Binder design against a DUF448 domain-containing protein from Syntrophomonadaceae

Target sequence: MNMARMRKLPLRMCVGCREMKIKKELIRIVRSPDGQIVVDSTGKKAGRGAYICPDLQCFNKAVKSKSIHKALEHDIPAEVLAAIEAKIAGMNS

Starting binder sequence: GLSEEELEEAFLRELVRAGKLSAVMKEFAEKNKLDPFDKKDLKKFEKMLDSKEFRKIVRKYMPGISDKQIEIVKRNMKETVKDQMEDLRGR

Predicted starting complex, target first:
């Protein structure tokens, strides 16, 4: 805390609203090298990533426009979509 | 009290919160027909962050910004673009 030095402020663009956001405040969905698609709570999982605001409106927009699918170059399993929704609910409580 | 790095982070957080970095990115991408989710376009993006056009768009949305502050924005954006290219390179 007091020992933490200034870090660069990593930013990403939300695939839903397409706005620049602070990376740590976004949900990362990753397609790992073995093809598994998961929500990445650590931000450190290897693989192709897509980022979305913890906001159901951004999530619903991204689902409707297929933006997550396009970013990961793969269909998104329904269970992963459900996990994203659950993550959003947990982050907003 | 705050270190230079802490002041830089606070400055960047304020710009993000105010939507100013989003506005800059949107206009810059639209004018140059770049998709910020396309790896090839991100390479072009990185090179163009040194351009007068980028600085002009930054000043449009951030009136009164100093040259030092523009360099802070540029440096952070270059790092962001590099990081995003690494995410898209994935596997």
């Amino acid at each position: 805390m007091n020992m933490a030095r200034m870090r660069k402020l990593p930013l990403r663009m939300c695939v839903g609203c397409r706005e620049m956001k602070i990376k740590k405040e976004l949900i990362r969905i990753v397609r790992s090298p073995d093809g598994q698609i998961v929500v990445d709570s650590t931000g450190k999982k290897a693989g192709r990533g897509a980022y979305i605001c913890p906001d159901l409106q951004c999530f619903n927009k991204a689902v409707k426009s297929k933006s997550i699918h396009k970013a990961l170059e793969h269909d998104i399993p329904a269970e992963v979509l459900a996990a994203i929704e659950a993550k959003i609910a947990g982050m907003n409580s | 009290g705050l270190s230079e790095e802490e002041l830089e982070e606070a400055f960047l957080r304020e710009l993000v919160r105010a939507g100013k970095l989003s506005a800059v990115m949107k206009e810059f991408a639209e004018k140059n027909k770049l998709d910020p989710f396309d790896k090839k376009d991100l390479k072009k993006f990185e090179k163009m962050l040194d351009s007068k056009e980028f600085r002009k768009i930054v000043r449009k949305y951030m009136p009164g910004i100093s040259d030092k502050q523009i360099e802070i924005v540029k440096r952070n954006m270059k790092e962001t673009v590099k990081d995003q290219m690494e995410d898209l390179r994935g596997r």

All structures and effects on binding described here were predicted by a model, and none was measured in a laboratory.

The first variant changed the binder's opening helix with E6→L, E8→R, E9→A and R13→I, and ranked level with the starting design, which remained the incumbent. A9 lost the glutamate's contact with target L9. I13 still lay against target L9 and I22 but could not keep the arginine's salt bridge to target E25, suggesting that this charge pair was dispensable.

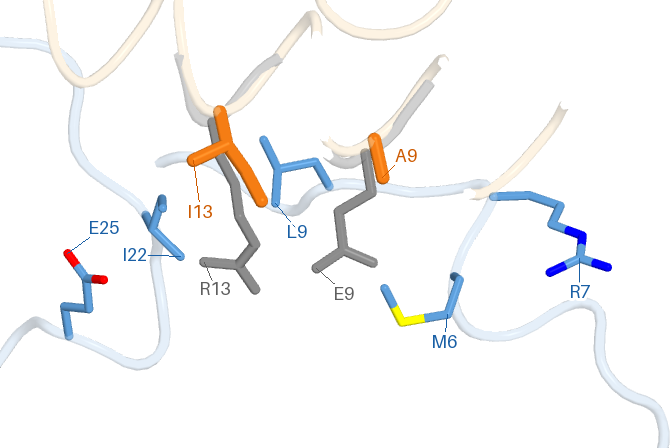
Binder R13→I and E9→A near target L9, I22 and E25, with old side chains in gray, new ones in orange and target residues in blue. Only one of the repeated predictions is pictured each time, with dashes for its possible hydrogen bonds; the description keeps to bonds found in a majority of the models.

P36→R, D83→V, D87→Y and R91→I together ranked far worse. In the binder's fifth helix, D87 had formed salt bridges with target R12 and R28 and hydrogen bonds with target G49 and Y51. The large, neutral tyrosine kept none of these, and the binder settled differently on the target. Losing that polar network was a likely cause, though the other substitutions may have contributed.

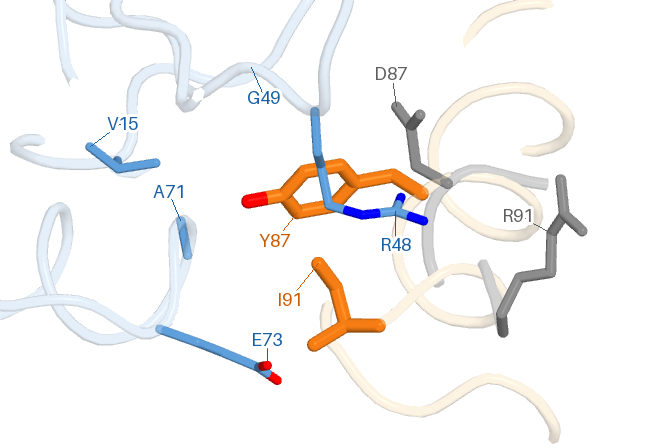
Binder D87→Y and R91→I near target V15, R48 and G49, with the old binder laid onto the new pose.

Combining R13→E, S22→L and F37→I also gave a far worse ranking. The model could not place this binder reliably, so no new contacts could be read. The substitutions put an acid where the arginine had paired with target E25, removed a serine that bonded to the backbone of target M20, and took a ring away from target M13, V15 and R18. Any of these could have mattered.

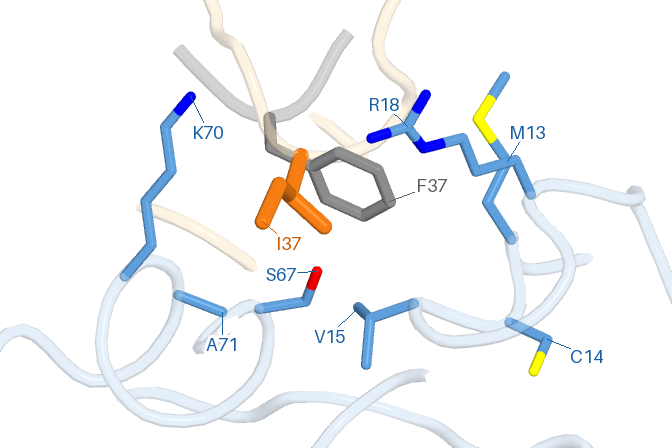
Binder F37→I with target M13, V15 and R18.

The variant with E5→D, E9→D, F37→Y and L88→M ranked worse. In the binder's loop, Y37 hydrogen-bonded to the backbone of target M13 and met target V15 and A71, but gave up the phenylalanine's packing with target M13 and R18. Binder L12 slipped off target L9, and M88 lost a backbone hydrogen bond to target R48. A new salt bridge from D5 to target R5 evidently did not compensate.

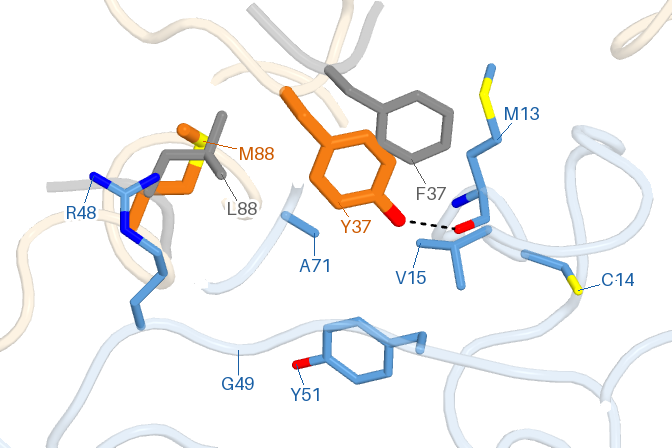
Binder F37→Y and L88→M with target M13, V15, R48 and A71.

E8→D, E79→D, D83→M and L88→I left the ranking essentially unchanged. The shorter D79 no longer reached target K8, while M83 rested against target R12. I88 preserved the hydrogen bond to target R48, which uses the binder's backbone and so need not depend on leucine.

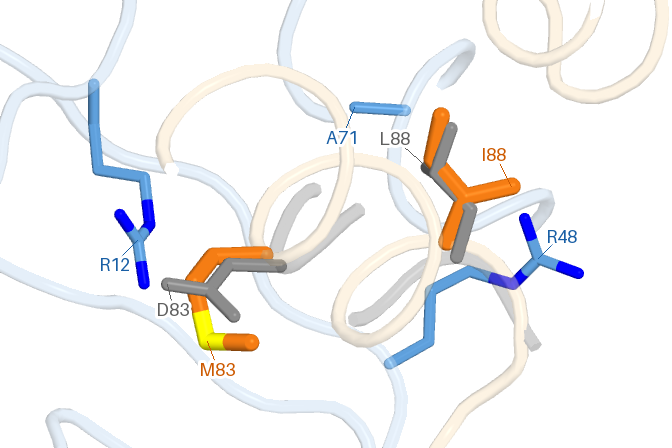
Binder L88→I and D83→M with target R12, R48 and A71.

Nor did the ranking move with S3→E, M25→W and G90→N. In the binder's second helix, W25 added target M13 to the methionine's contact with target M20. There was apparently room for a large ring, but filling it brought no predicted gain. Positions 3 and 90 had little to do with the target before or after.

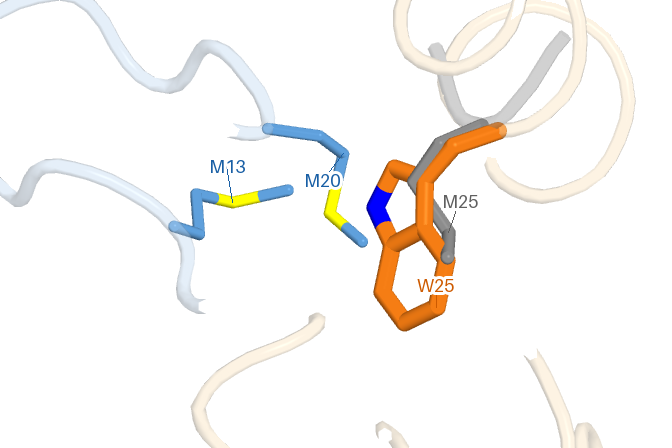
Binder M25→W beside target M13 and M20.

A variant carrying E8→Y, S22→A and D87→M ranked far worse. Its predicted placement was too uncertain to interpret. Alanine lacks the serine hydroxyl, and methionine cannot replace an aspartate's salt bridges to target R12 and R28. Either loss seemed a likelier cause than position 8, which had already tolerated arginine and aspartate.

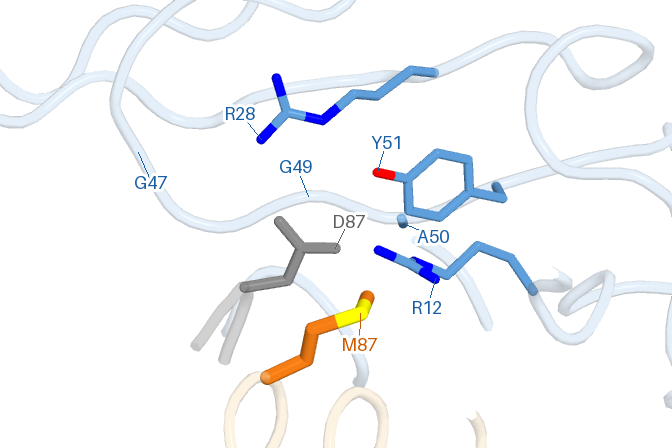
Binder D87→M with target R12, R28, G49 and Y51.

With L12→I, P36→Q and T80→Q, the design ranked worse. Binder I12 and Q36 kept their partners, and Q80 added hydrogen bonds to the backbone of target L9 and L11. However, binder F37 left target M13 and R18, and binder D35 lost its salt bridge to target R18. Replacing the rigid proline between them may have loosened the loop.

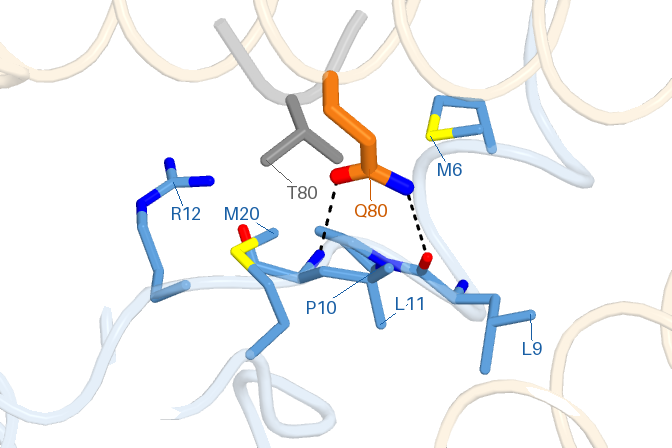
Binder T80→Q along target L9, P10 and L11.

E8→G, M25→A, D87→N and L88→F ranked about the same as the incumbent. N87 gave up the salt bridges but hydrogen-bonded to the backbone of target G49, so a small polar residue seemed able to serve without a charge. F88 kept the backbone bond to target R48, and A25 only grazed target M20. New contacts from binder I72 and R75 to the target's N-terminus may have offset some losses.

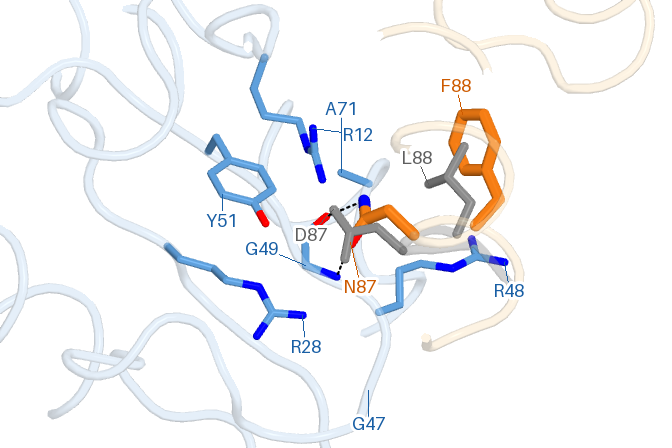
Binder D87→N and L88→F with target R12, R28, R48 and G49.

The combination of E5→P, F37→L and R75→D ranked better and became the incumbent. L37 stayed on the hydrophobic side chains of target M13 and V15, although it left target R18. P5 withdrew from target M6, which D75 now met. Along the fifth helix, binder N76 gained contact with target L9, T80 bonded to the backbone of target L11, and Q84 reached target R12, while D87 lost its backbone bond to target G49. Closer seating of this helix could explain the gain, but no single substitution could be credited.

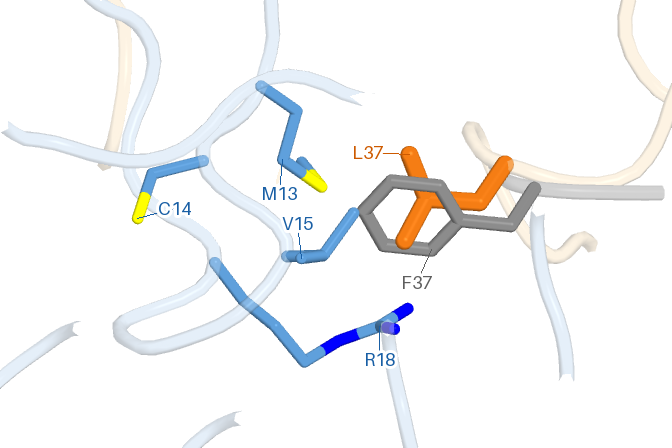
Binder F37→L with target M13, V15 and R18.

Against this new incumbent, D87→N, G90→A and R91→H made no clear difference to the ranking. N87 exchanged the salt bridges for hydrogen bonds to target R28 and G49, again suggesting that an amide could replace the acid. A90 lost the glycine's backbone bond to target G47, and H91 touched target P33.

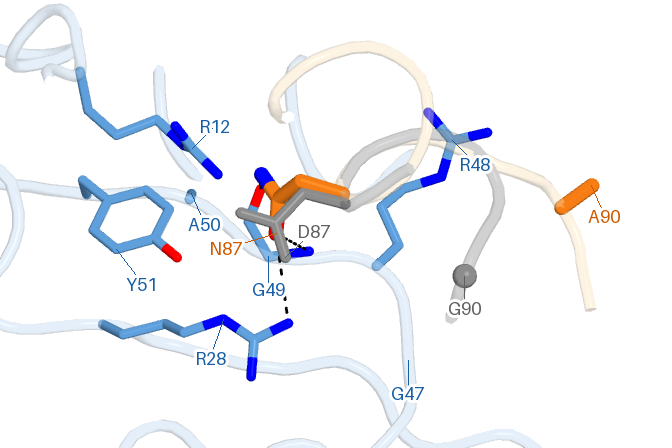
Binder D87→N and G90→A with target R12, R28, G47 and G49.

A worse ranking followed V16→P, L37→M and D83→N. M37 covered target M13, V15 and R18, and N83 stayed by target R12. But P16 lost the valine's contact with target L11, binder L12 and R13 came off target L9, and the binder moved on the target. Proline interrupts helical hydrogen bonding, so a distorted first helix was a plausible explanation.

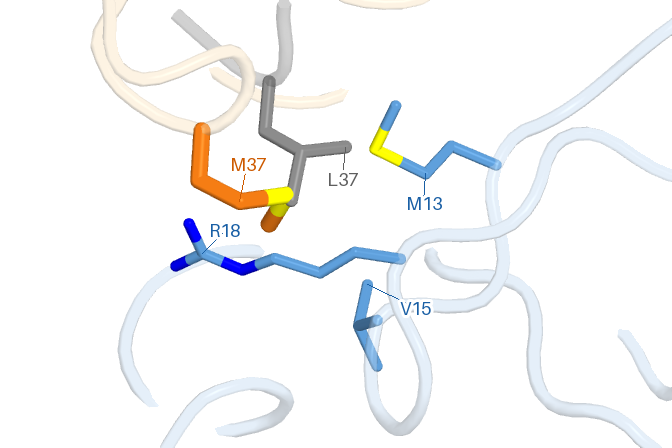
Binder L37→M with target M13, V15 and R18.

S22→K, D87→Y, L88→Y and R91→D ranked far worse. K22 gained a salt bridge to target E19 but lost the serine's bond to the backbone of target M20. Y87 lay against target G47, having abandoned target R12, R28 and Y51, while Y88 remained on target R48. As in the earlier tyrosine variant, bulk at 87 seemed poorly suited to this polar site.

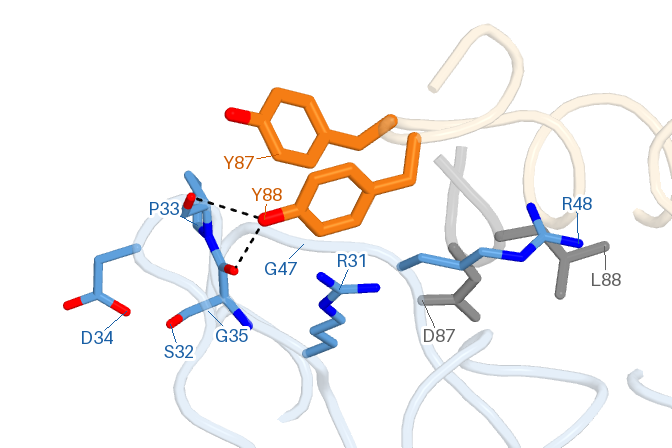
Binder D87→Y and L88→Y near target G47 and R48, with the old binder laid onto the new pose.

The design ranked worse with L12→I, L21→G, E79→D and G90→D. D79 formed a salt bridge with target K8, but D90 lost the backbone bond to target G47, binder L37 left target V15, and binder N76 stopped packing with target L9. Glycine at 21 might also have weakened the second helix. I12 still met target L9, so the contacts did not show whether it played a part.

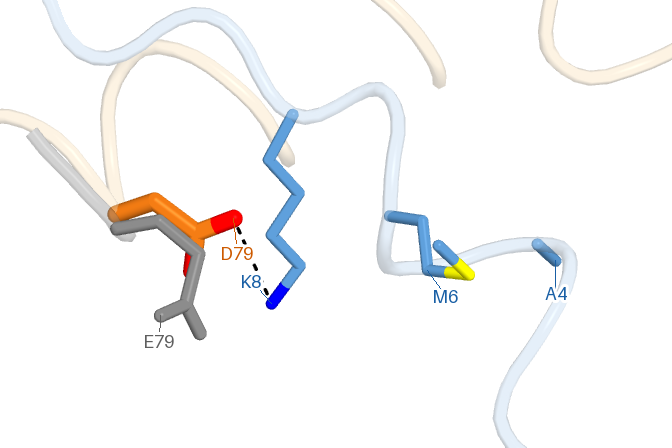
Binder E79→D near target M6 and K8.

E9→S, L37→H, Q84→D and L88→V likewise ranked worse. D84 and V88 retained their partners, while S9 made only faint contact with target L9. The more polar H37 left target M13 and V15, and its neighbors P36 and D35 lost target M13 and R18. That pattern suggested the loop relied on a hydrophobic residue at 37 to stay in place.

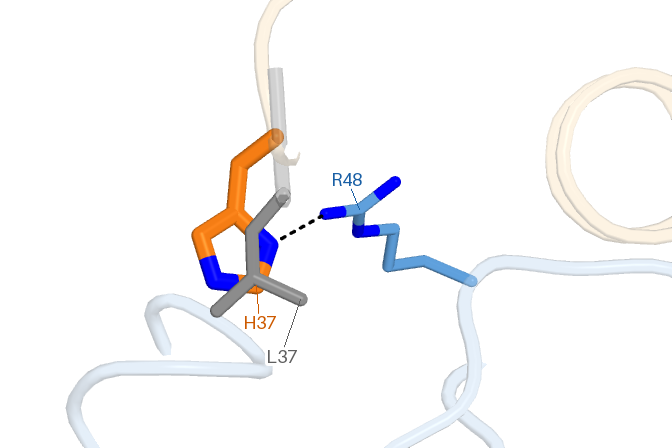
Binder L37→H with target R48, with the old binder laid onto the new pose.

The variant made of R13→P, D75→N and T80→I ranked far worse. P13 and N75 both fell out of contact, and the binder took up a different position. I80 met target L11 and M20 but lost the threonine's bond to the L11 backbone, while binder L12 and N76 detached from target L9. Since isoleucine had been tolerated at 13, proline's disruption of the helix was more suspect than the lost charge.

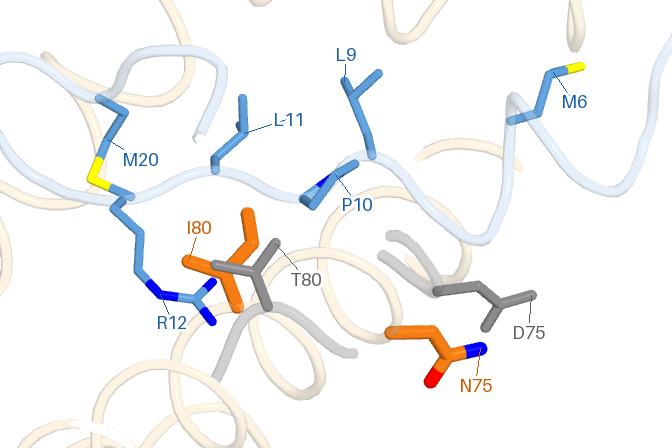
Binder T80→I and D75→N with target M6, L9, L11 and M20.

L21→F, L37→A, D83→A and L88→N put the design far below the incumbent in the ranking. F21 gained packing with target L11 and M20, and N88 made a backbone bond to target R48. Yet A37 no longer reached target M13 or V15, A83 only brushed target R12, and the binding position changed. Alanine was probably too small to anchor the loop.

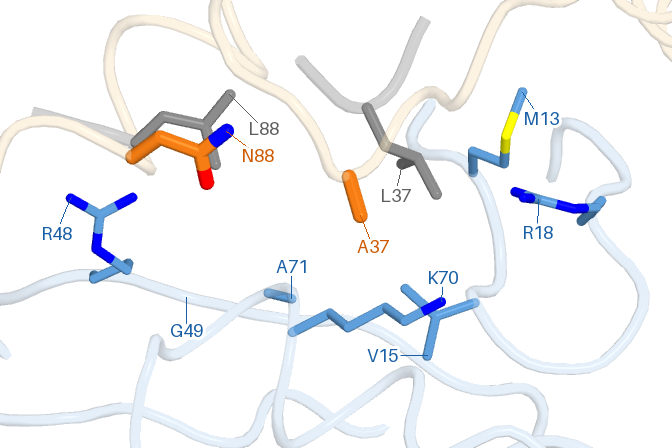
Binder L37→A and L88→N with target M13, V15 and R48.

F28→L, L37→F, N76→Q and Q84→M ranked better, and all were carried into a new incumbent. The restored F37 again spanned target M13, V15 and R18. The longer Q76 kept the hydrogen bond to the backbone of target L9 and extended its packing to target K8 and L11. M84 made only light contacts, and L28 had no persistent ones. Binder S22 added a hydrogen bond to target E19, and binder K26 engaged target R18 and E19, although binder R13 lost target I22 and E25. Broader coverage at 37 and 76 may have helped, but neither was tested alone.

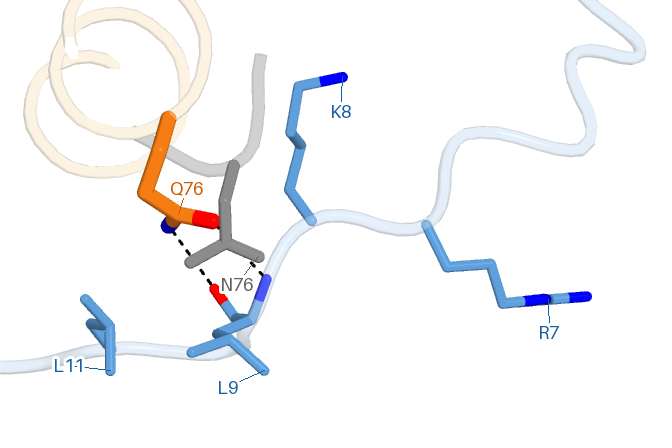
Binder N76→Q with target K8, L9 and L11.

Introducing S22→F, M25→Y and P36→M gave a worse ranking. F22 lay against target L11, M20 and K21 but forfeited the serine's hydrogen bonds to target E19 and M20. Y25 gained packing and M36 kept target M13, while binder E9, V16 and K26 lost contacts. Added hydrophobic surface apparently did not make up for these losses.

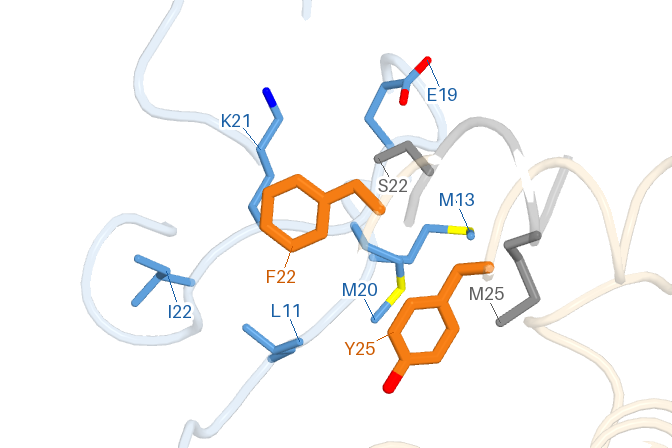
Binder S22→F and M25→Y with target L11, E19, M20 and K21.

The best design overall was the incumbent that introduced Q76, and it ranked far better than the start, with a confidently predicted interface. It retained E5→P, F28→L, R75→D, N76→Q and Q84→M, with position 37 back at phenylalanine.

Final binder sequence: GLSEPELEEAFLRELVRAGKLSAVMKELAEKNKLDPFDKKDLKKFEKMLDSKEFRKIVRKYMPGISDKQIEIVKDQMKETVKDMMEDLRGR

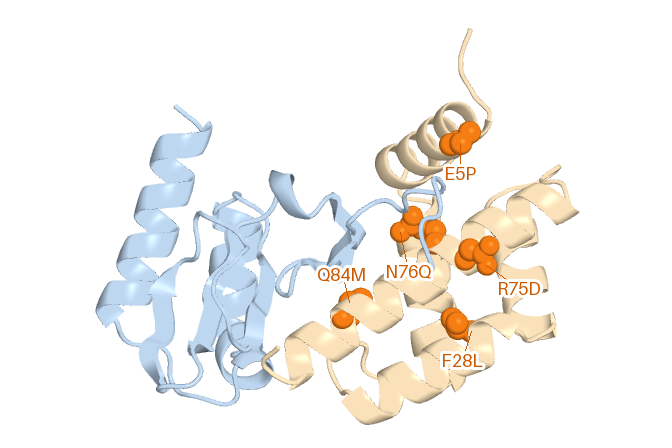
The final complex, with the target in pale blue, the binder in pale orange and side chains that differ from the start as orange spheres.

For this target, the predictions favored hydrophobic coverage flanked by small polar residues, though every inference came from grouped substitutions. Binder position 37 suited phenylalanine or leucine against target M13 and V15, with P36 beside it and D35 paired with target R18. The first helix covered target L9 and L11 through E9, L12, R13 and V16, while Q76 and T80 met the same stretch from the fifth helix. Serine was favored at 22, bonding to target E19 and M20, and every variant that replaced it ranked worse. Position 87 suited aspartate or asparagine near target R12 and G49, and the final design paired both D83 and D87 with target R12. Position 88 bonded to target R48 through its backbone and accepted leucine, isoleucine or phenylalanine.

The predictions argued against tyrosine or methionine at 87, alanine or polar rings at 37, and proline at 13 or 16. Variants that replaced L12, P36 or T80 also ranked worse, though the reasons were less certain. Position 8 and the size of residue 25 seemed more forgiving, and extra packing or salt bridges did not reliably help when the established contacts gave way.